A binder for this isochorismatase-like domain-containing protein from Enterococcus had to recognize a chemically mixed surface. The site comprised a short strand, neighbouring loops and a helical stretch, with hydrophobic side chains lying among glutamates and exposed peptide groups. Covering such a surface strips water from polar and nonpolar atoms alike, and the new contacts must repay the cost.

The target sequence was: MLVIVDMQNRILDENDENYVPTATKLIPPIKERLNHARQTGELVIYTRDIPVEYQTEEEHPKLQIISELVPLATEMILKKHYFALSPQQLLEIQALPEVEGQKTIELVGAELNLCVLANTLALQSVFPEADLFIKTKHVTGNALSQETLALLREFHVQVE

The starting binder was a nanobody of 123 residues: EVQLVESGGGLVKPGGSLRLSCAASGFTVSKYPMAWFRQAPGKEREFVSAIRTTGSTYYADSVKGRFTISRDNAKNSLYLQMNSLRAEDTAVYYCAANLTLFDSLPPELFNVWGQGTLVTVSS

Structure prediction before any mutation:
Amino acid sequence: MLVIVDMQNRILDENDENYVPTATKLIPPIKERLNHARQTGELVIYTRDIPVEYQTEEEHPKLQIISELVPLATEMILKKHYFALSPQQLLEIQALPEVEGQKTIELVGAELNLCVLANTLALQSVFPEADLFIKTKHVTGNALSQETLALLREFHVQVE
Amino acid sequence: EVQLVESGGGLVKPGGSLRLSCAASGFTVSKYPMAWFRQAPGKEREFVSAIRTTGSTYYADSVKGRFTISRDNAKNSLYLQMNSLRAEDTAVYYCAANLTLFDSLPPELFNVWGQGTLVTVSS
């Protein structure tokens, strides 16, 4: 299972409060990883962060997934309103027929110290038998990147 | 009370047009994926068209260029404009919503259904 965290237009806009200067460098390696997932029939899940002030404007261009990673119709998108997916959303992922026999969960995206960290541990809690993977070329954030990677290793996440 | 109510079905000659409507209650149409399915007599239900919460639209190959899905957030309604109708379009048309937490279009995620409206395309 590949989980693409919050790869939305706003993280690429230097005038946005959610700007991540290093996010552009993620696009080619994430696109390659996504293409591989599609070629092998791997389940792909996207998260979109929707701030509370945008609840009537969820289609705002800044909140859409970046054009380089446009979801296929069959690929799954979860909208979230805070850092971690809700317990209900996590249980709905667990209930998907497609996750039966899934032994690996890989997360890509931003921000490493926030939404990526939070959702890695949240997914570990509902898939305790799965191996979790983070590749450093697929994640970035504005702060605490080395500390976050070290913490993920302590939680038995495979950081490469 | 979540409900979907279809209307606008009827008898039409080949080459004609119909507009189907789907009024939603108990939820906001723009916040969930919405779709049209159809079922001809003696056949399995098939996908016709969908709209994702992002506004992206999807069509079965058999209806591309002839059918248009849309929604009206002010009226909390979904529409299907059907043009250049053919005998093979004869079916009961169902409005459906995906009220799961996924903004996604796999048919198994659609868990709220209307009663259906009959469209008959005949000479």

Nothing here was measured; every structure and every effect on binding was predicted. Residues were numbered sequentially along each chain, without an antibody numbering scheme. Each trial edited the best design so far, the incumbent, and was judged against it.

Trial 1 made the edit F102K in CDR3, where Phe102 lay against the target's Met76, Leu78, Glu92, Ile93 and Leu96. The variant was expected to bind less tightly than the incumbent. No reliable pose emerged, but the likely cost was the placing of a charged amine on a largely hydrophobic patch.

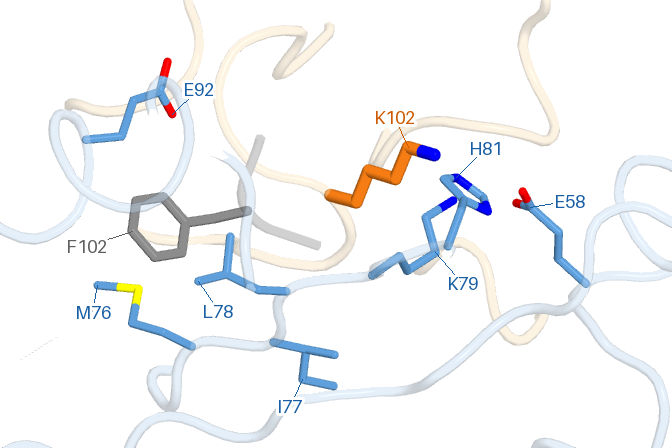
F102K laid onto the earlier design's pose near target Met76, Leu78 and Glu92, with the old side chain gray, the new one orange and target residues blue. These views use one predicted model apiece and draw its polar contacts as dashes; some don't hold up in repeat predictions, and the text doesn't count them.

Trial 2 introduced T54R in CDR2, where Thr54 only grazed the target's Arg48, Glu59 and Gln64. Predicted affinity decreased. The variant could not be placed with confidence, so crowding or repulsion by target Arg48 remained a conjecture.

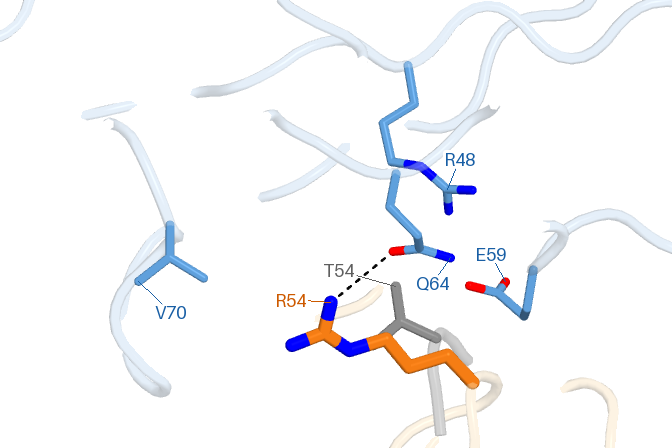
T54R beside target Arg48, Glu59 and Gln64.

Trial 3 paired K31G with F102H. Lys31, in CDR1, hydrogen-bonded through its backbone to target Lys79, while Phe102 covered the hydrophobic patch. The variant was predicted to bind less avidly, and its pose was uncertain. Glycine may have loosened CDR1, or histidine may have been too polar for the patch; the effects were not separable.

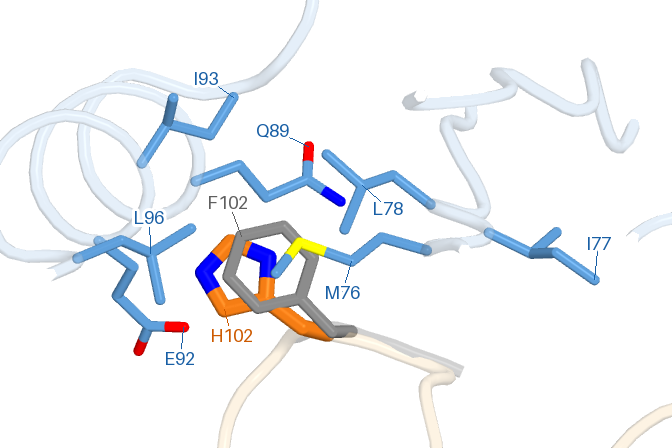
F102H among target Met76, Leu78, Ile93 and Leu96.

Trial 4 tested D103I in CDR3. Asp103 rested on target Ile77 and shared a main-chain hydrogen bond with it. With isoleucine in place, computed binding fell. There was no trustworthy pose to explain this, although a hydrophobic neighbour was apparently not reason enough to give up the carboxylate.

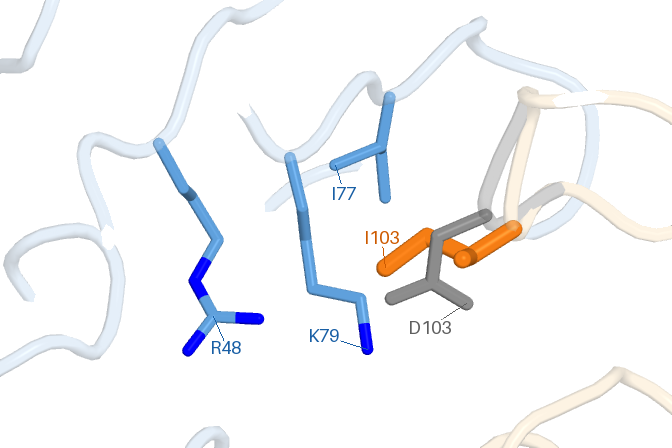
D103I near target Arg48, Ile77 and Lys79.

Trial 5 made the edit S104A in CDR3. Ser104 touched target Met76 and hydrogen-bonded to the backbone of target Glu75 and Ile77. The edit boosted predicted binding, and the variant became the incumbent. Alanine kept only the Met76 contact; elsewhere, binder Leu105 gained a main-chain hydrogen bond with target Ala73, and binder Leu101 lost its backbone bond to target Glu92. The serine's bonds may not have repaid the cost of desolvation, and the loop may have settled better without them.

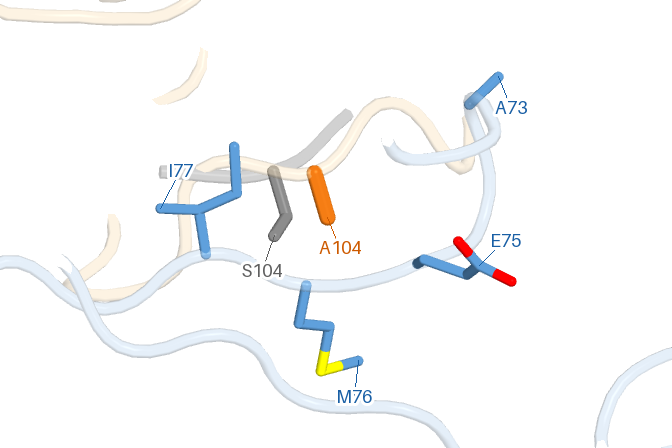
S104A beside target Ala73, Glu75, Met76 and Ile77.

Trial 6 combined T54D and P106R. In the new incumbent, Thr54 leaned on target Arg48 and bonded through its backbone to target Gln64, while Pro106, in CDR3, touched target Thr74. Swapping in the pair gave a stronger binder by prediction, and both edits were carried forward. Arg106 lay along target Thr74 and Met76 and formed a salt bridge with Glu98, whereas Asp54 made scant contact. Binder Thr53 gained a hydrogen bond to target Glu59, but binder Lys31 lost its links to target Gln55 and Glu58, and binder Arg52 left target Ile77. The new salt bridge was a plausible contributor, though neither edit was tested alone.

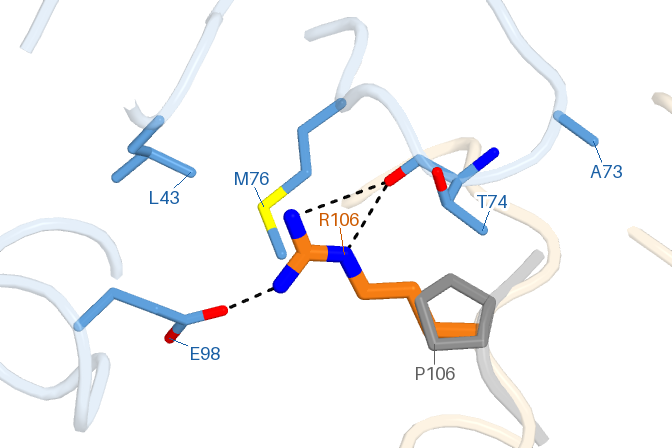
P106R near target Thr74, Met76 and Glu98.

Trial 7 introduced D103V at the aspartate paired with target Ile77. This variant was expected to bind less tightly than the incumbent. Valine preserved both the main-chain bond and the packing, but binder Arg52 lost a hydrogen bond to the backbone of target Glu75. The carboxylate may therefore have served an indirect, electrostatic role.

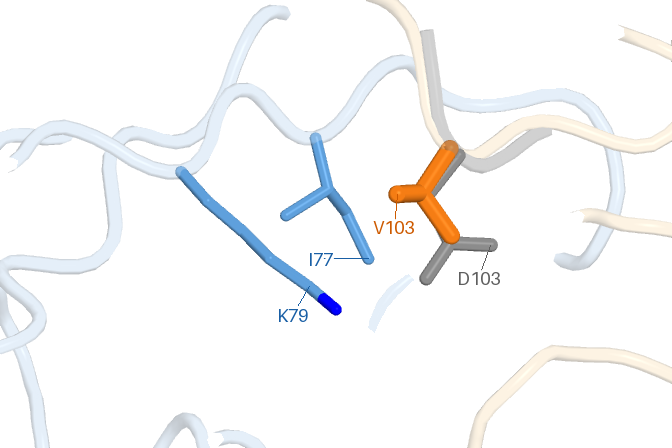
D103V beside target Ile77 and Lys79.

Trial 8 made the edit D103M, placing a flexible, unbranched chain at the same contact with target Ile77. Modelled affinity decreased. Methionine retained the main-chain bond but not the packing, and binder Arg52 again lost its bond to target Glu75, although binder Thr53 gained packing against target Glu59. Since three nonpolar shapes had all fared worse, the missing charge seemed the likeliest common cause.

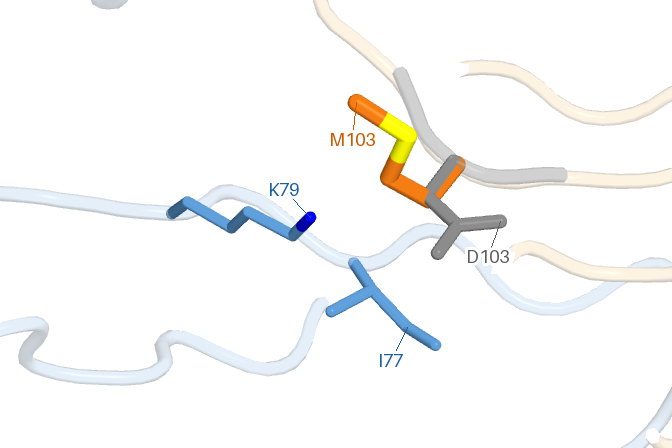
D103M beside target Ile77 and Lys79.

Trial 9 tested R52V in CDR2, where Arg52 hydrogen-bonded to the backbone of target Leu72, Ala73 and Glu75. The variant was predicted to bind less avidly. Valine found no lasting contact, while the binder's Asp54 and Asp103 both came close to the like-charged target Glu59. A guanidinium group can serve several carbonyls at once, and valine presumably lacked both the reach and the donors.

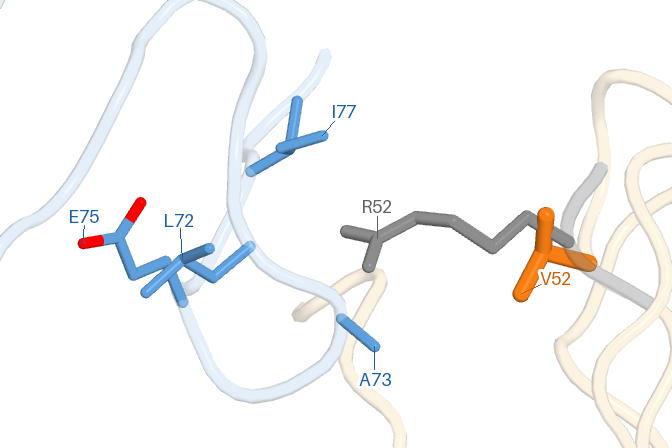
R52V facing target Leu72, Ala73 and Glu75.

Trial 10 introduced T53S, removing a methyl group from the CDR2 threonine that hydrogen-bonded to target Glu59. With serine in place, predicted binding stayed about level, and the incumbent was retained. Ser53 only brushed the target, but the binder's Lys31, Arg52 and Tyr58 gained contacts with target Lys79, Ile77 and Pro71, respectively. These may have offset the lost bond.

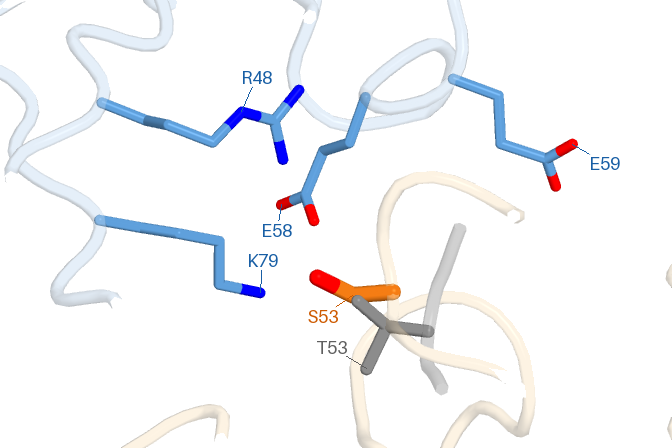
T53S among target Arg48, Glu58, Glu59 and Lys79.

Trial 11 made the edit Y58F in CDR2, where Tyr58 rested against target Ala73. The edit did not appreciably alter computed binding and was not kept. Phenylalanine made the same contact, suggesting that the phenolic hydroxyl contributed little.

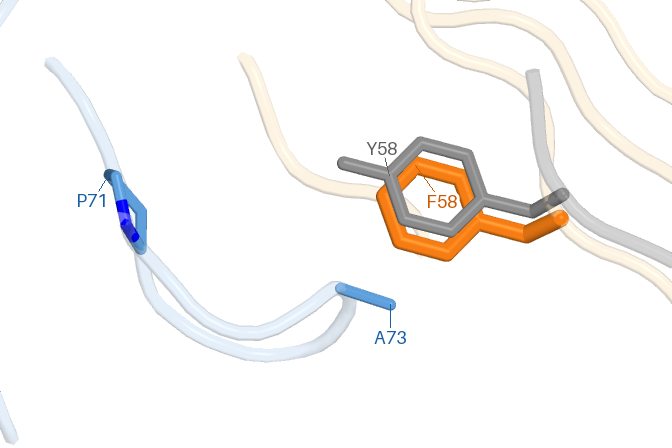
Y58F beside target Pro71 and Ala73.

Trial 12 combined T53R, R106Q and L109V. Thr53 bonded to target Glu59, Arg106 lay on target Thr74 and Met76 while bridging to Glu98, and Leu109, in CDR3, scarcely reached Met76. Swapping in all three left a far weaker binder by prediction. Arg53 sat near the positive charge of target Lys79, Gln106 kept the packing but lost the salt bridge, and Val109 stayed peripheral. New contacts from binder Asp54 to target Glu59 and from binder Leu101 to target Glu92 did not compensate. Added repulsion and lost attraction probably acted together, in unknown shares.

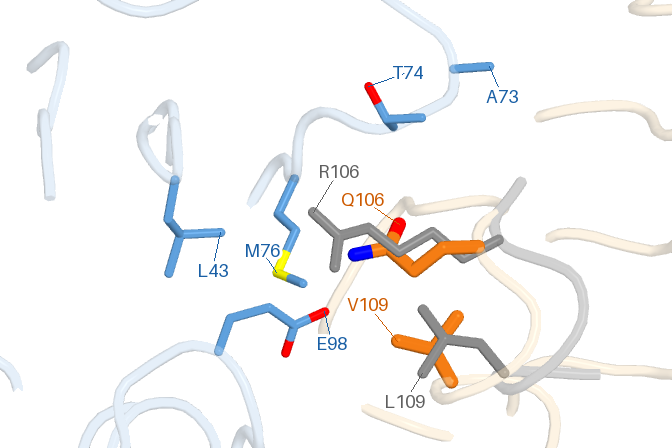
R106Q and L109V near target Thr74, Met76 and Glu98.

Trial 13 brought together D54N, Y58R and A104T. Asp54 skirted target Glu59 and Gln64, Tyr58 touched target Ala73, and Ala104 touched target Met76. The variant was expected to bind more tightly and became the incumbent, with all three edits. Asn54 settled against Glu59 and hydrogen-bonded to Gln64, and Arg58 kept the Ala73 contact. Thr104 stayed on Met76 while bonding to the backbone of target Ala73, Thr74 and Glu75. A neutral amide probably suited the nearby glutamate better than an acid did, and threonine offered a hydroxyl together with a methyl group that serine lacked. No single edit could be credited.

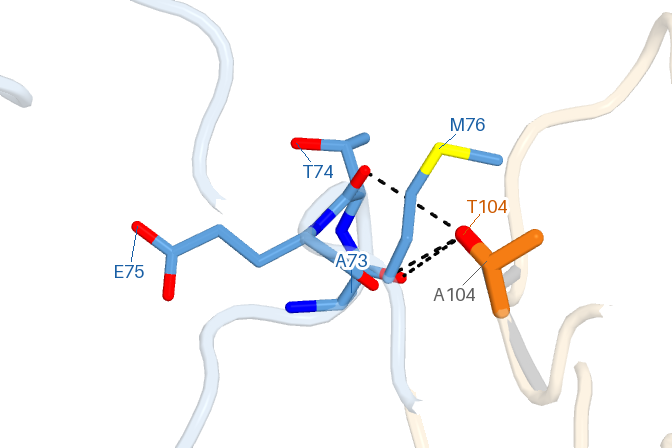
A104T beside target Ala73, Thr74, Glu75 and Met76.

Trial 14 paired R52S with L101Y. Arg52 held the backbone of target Leu72, Ala73 and Glu75, and Leu101, in CDR3, lay on the target's helical Gln88, Gln89 and Glu92. Predicted affinity decreased. Ser52 made no stable contact, whereas Tyr101 kept the leucine's partners and added a backbone bond to Glu92. By analogy with R52V, losing the arginine could have sufficed, leaving the tyrosine's effect unknown.

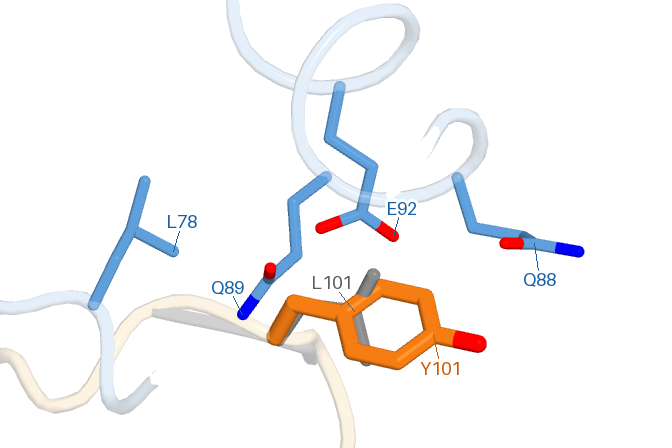
L101Y against target Gln88, Gln89 and Glu92.

Trial 15 combined R58Y and D103M. Arg58 touched target Ala73, and Asp103 paired with target Ile77 while lying near the like charge of target Glu59. The variant was predicted to bind far less avidly. Tyr58 and Met103 preserved the contacts with Ala73 and Ile77, and the apparent repulsion was gone, so the contacts did not explain the loss. Its direction agreed with that of D103M alone.

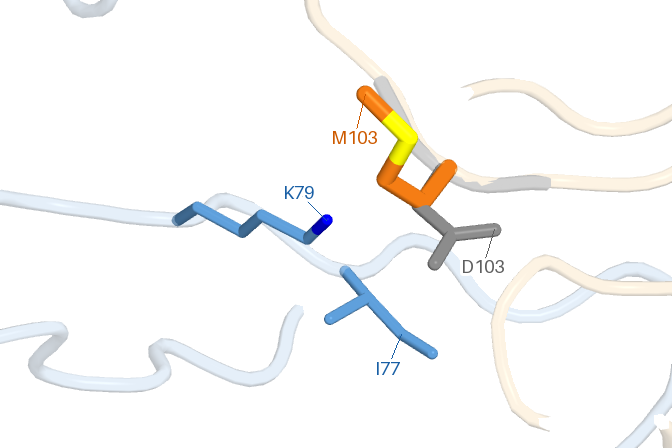
D103M near target Ile77 and Lys79.

Trial 16 introduced R58Q, F102L and D103T, at residues that met the target's Ala73, hydrophobic patch and Ile77, respectively. With these in place, modelled binding fell. Gln58 hardly reached Ala73, and Leu102 occupied the patch without touching target Ile93. Thr103 added a hydrogen bond to the Ile77 backbone, and binder Leu101 regained its bond to target Glu92. Thinner packing and the absent carboxylate could each have outweighed these gains.

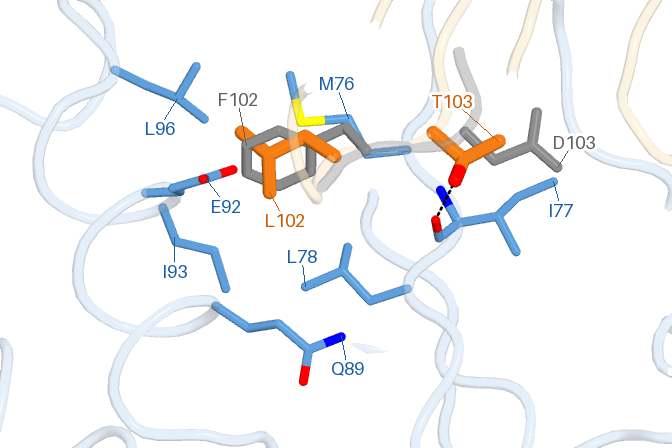
F102L and D103T among target Met76, Ile77, Leu78 and Ile93.

Trial 17 paired N54F with F102Y. Asn54 engaged target Glu59 and Gln64, and Phe102 filled the patch between strand and helix. Together the edits greatly reduced predicted binding, and no dependable pose was found. A bulky ring among polar neighbours, a hydroxyl buried among nonpolar ones, or both may have been responsible.

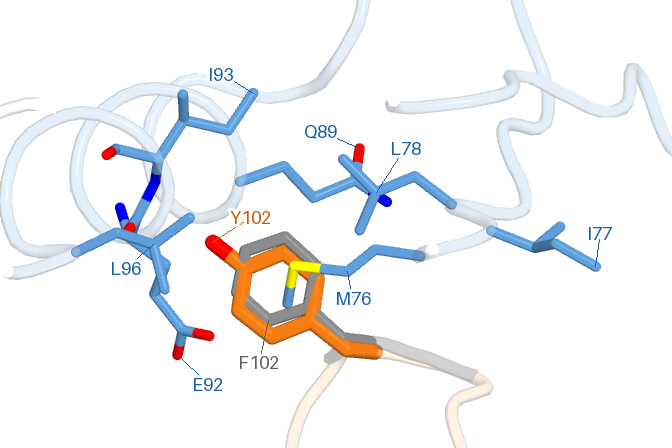
F102Y among target Met76, Leu78, Ile93 and Leu96.

Trial 18 tested R52F at the arginine bonded to the backbone of target Leu72, Ala73 and Glu75. Swapping in phenylalanine was expected to leave a weaker binder. The ring touched Ala73 but made none of those bonds, and binder Thr104 lost its bond to target Thr74. Bulk apparently could not replace the arginine's far-reaching donors.

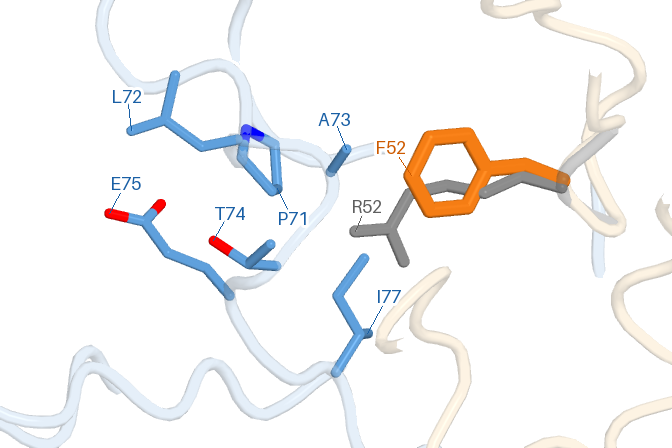
R52F facing target Leu72, Ala73, Thr74 and Glu75.

The best design overall was that of trial 13, which differed from the start by T54N, Y58R, S104T and P106R. It was predicted to bind far better than the starting nanobody, and its interface was modelled with moderate confidence.

Its sequence was: EVQLVESGGGLVKPGGSLRLSCAASGFTVSKYPMAWFRQAPGKEREFVSAIRTNGSTRYADSVKGRFTISRDNAKNSLYLQMNSLRAEDTAVYYCAANLTLFDTLRPELFNVWGQGTLVTVSS

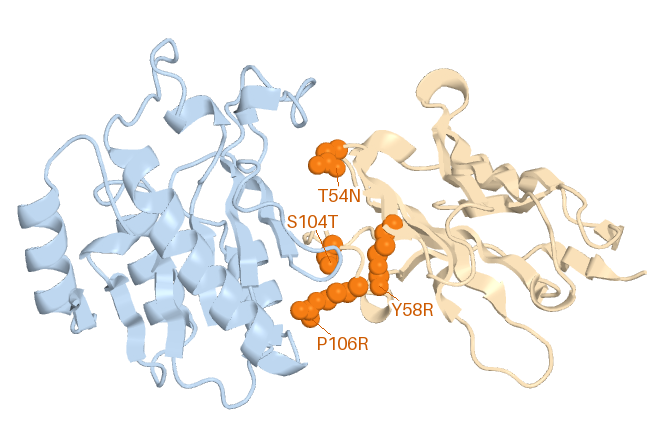
The final complex, with the target pale blue, the binder pale orange and the side chains that differ from the start as orange spheres.

The predictions favoured a binder that covered the target's hydrophobic patch and hydrogen-bonded to the backbone beside it. In CDR3, Phe102 supplied a nonpolar ring for target Met76, Leu78, Ile93 and Leu96, with Leu101 on the adjacent helix. Aspartate was preferred at binder position 103, opposite target Ile77, for reasons the contacts did not settle. Position 104 suited a small side chain against target Met76: alanine outranked serine, and threonine belonged to the best design. Leu105 paired its backbone with target Ala73, and Arg106 reached target Glu98, although support for Thr104 and Arg106 came only from combined edits.

In CDR2, the predictions favoured arginine at position 52 for the backbone of the target loop from Leu72 to Glu75. Compact polar residues suited positions 53 and 54 near target Glu59 and Gln64, while position 58 accepted either an aromatic ring or arginine against target Ala73. The changes to avoid, by the same predictions, were replacing Arg52 or Asp103, adding charge or polarity at 102, and placing large side chains at 53 or 54, with the firmest evidence coming from the edits tested singly.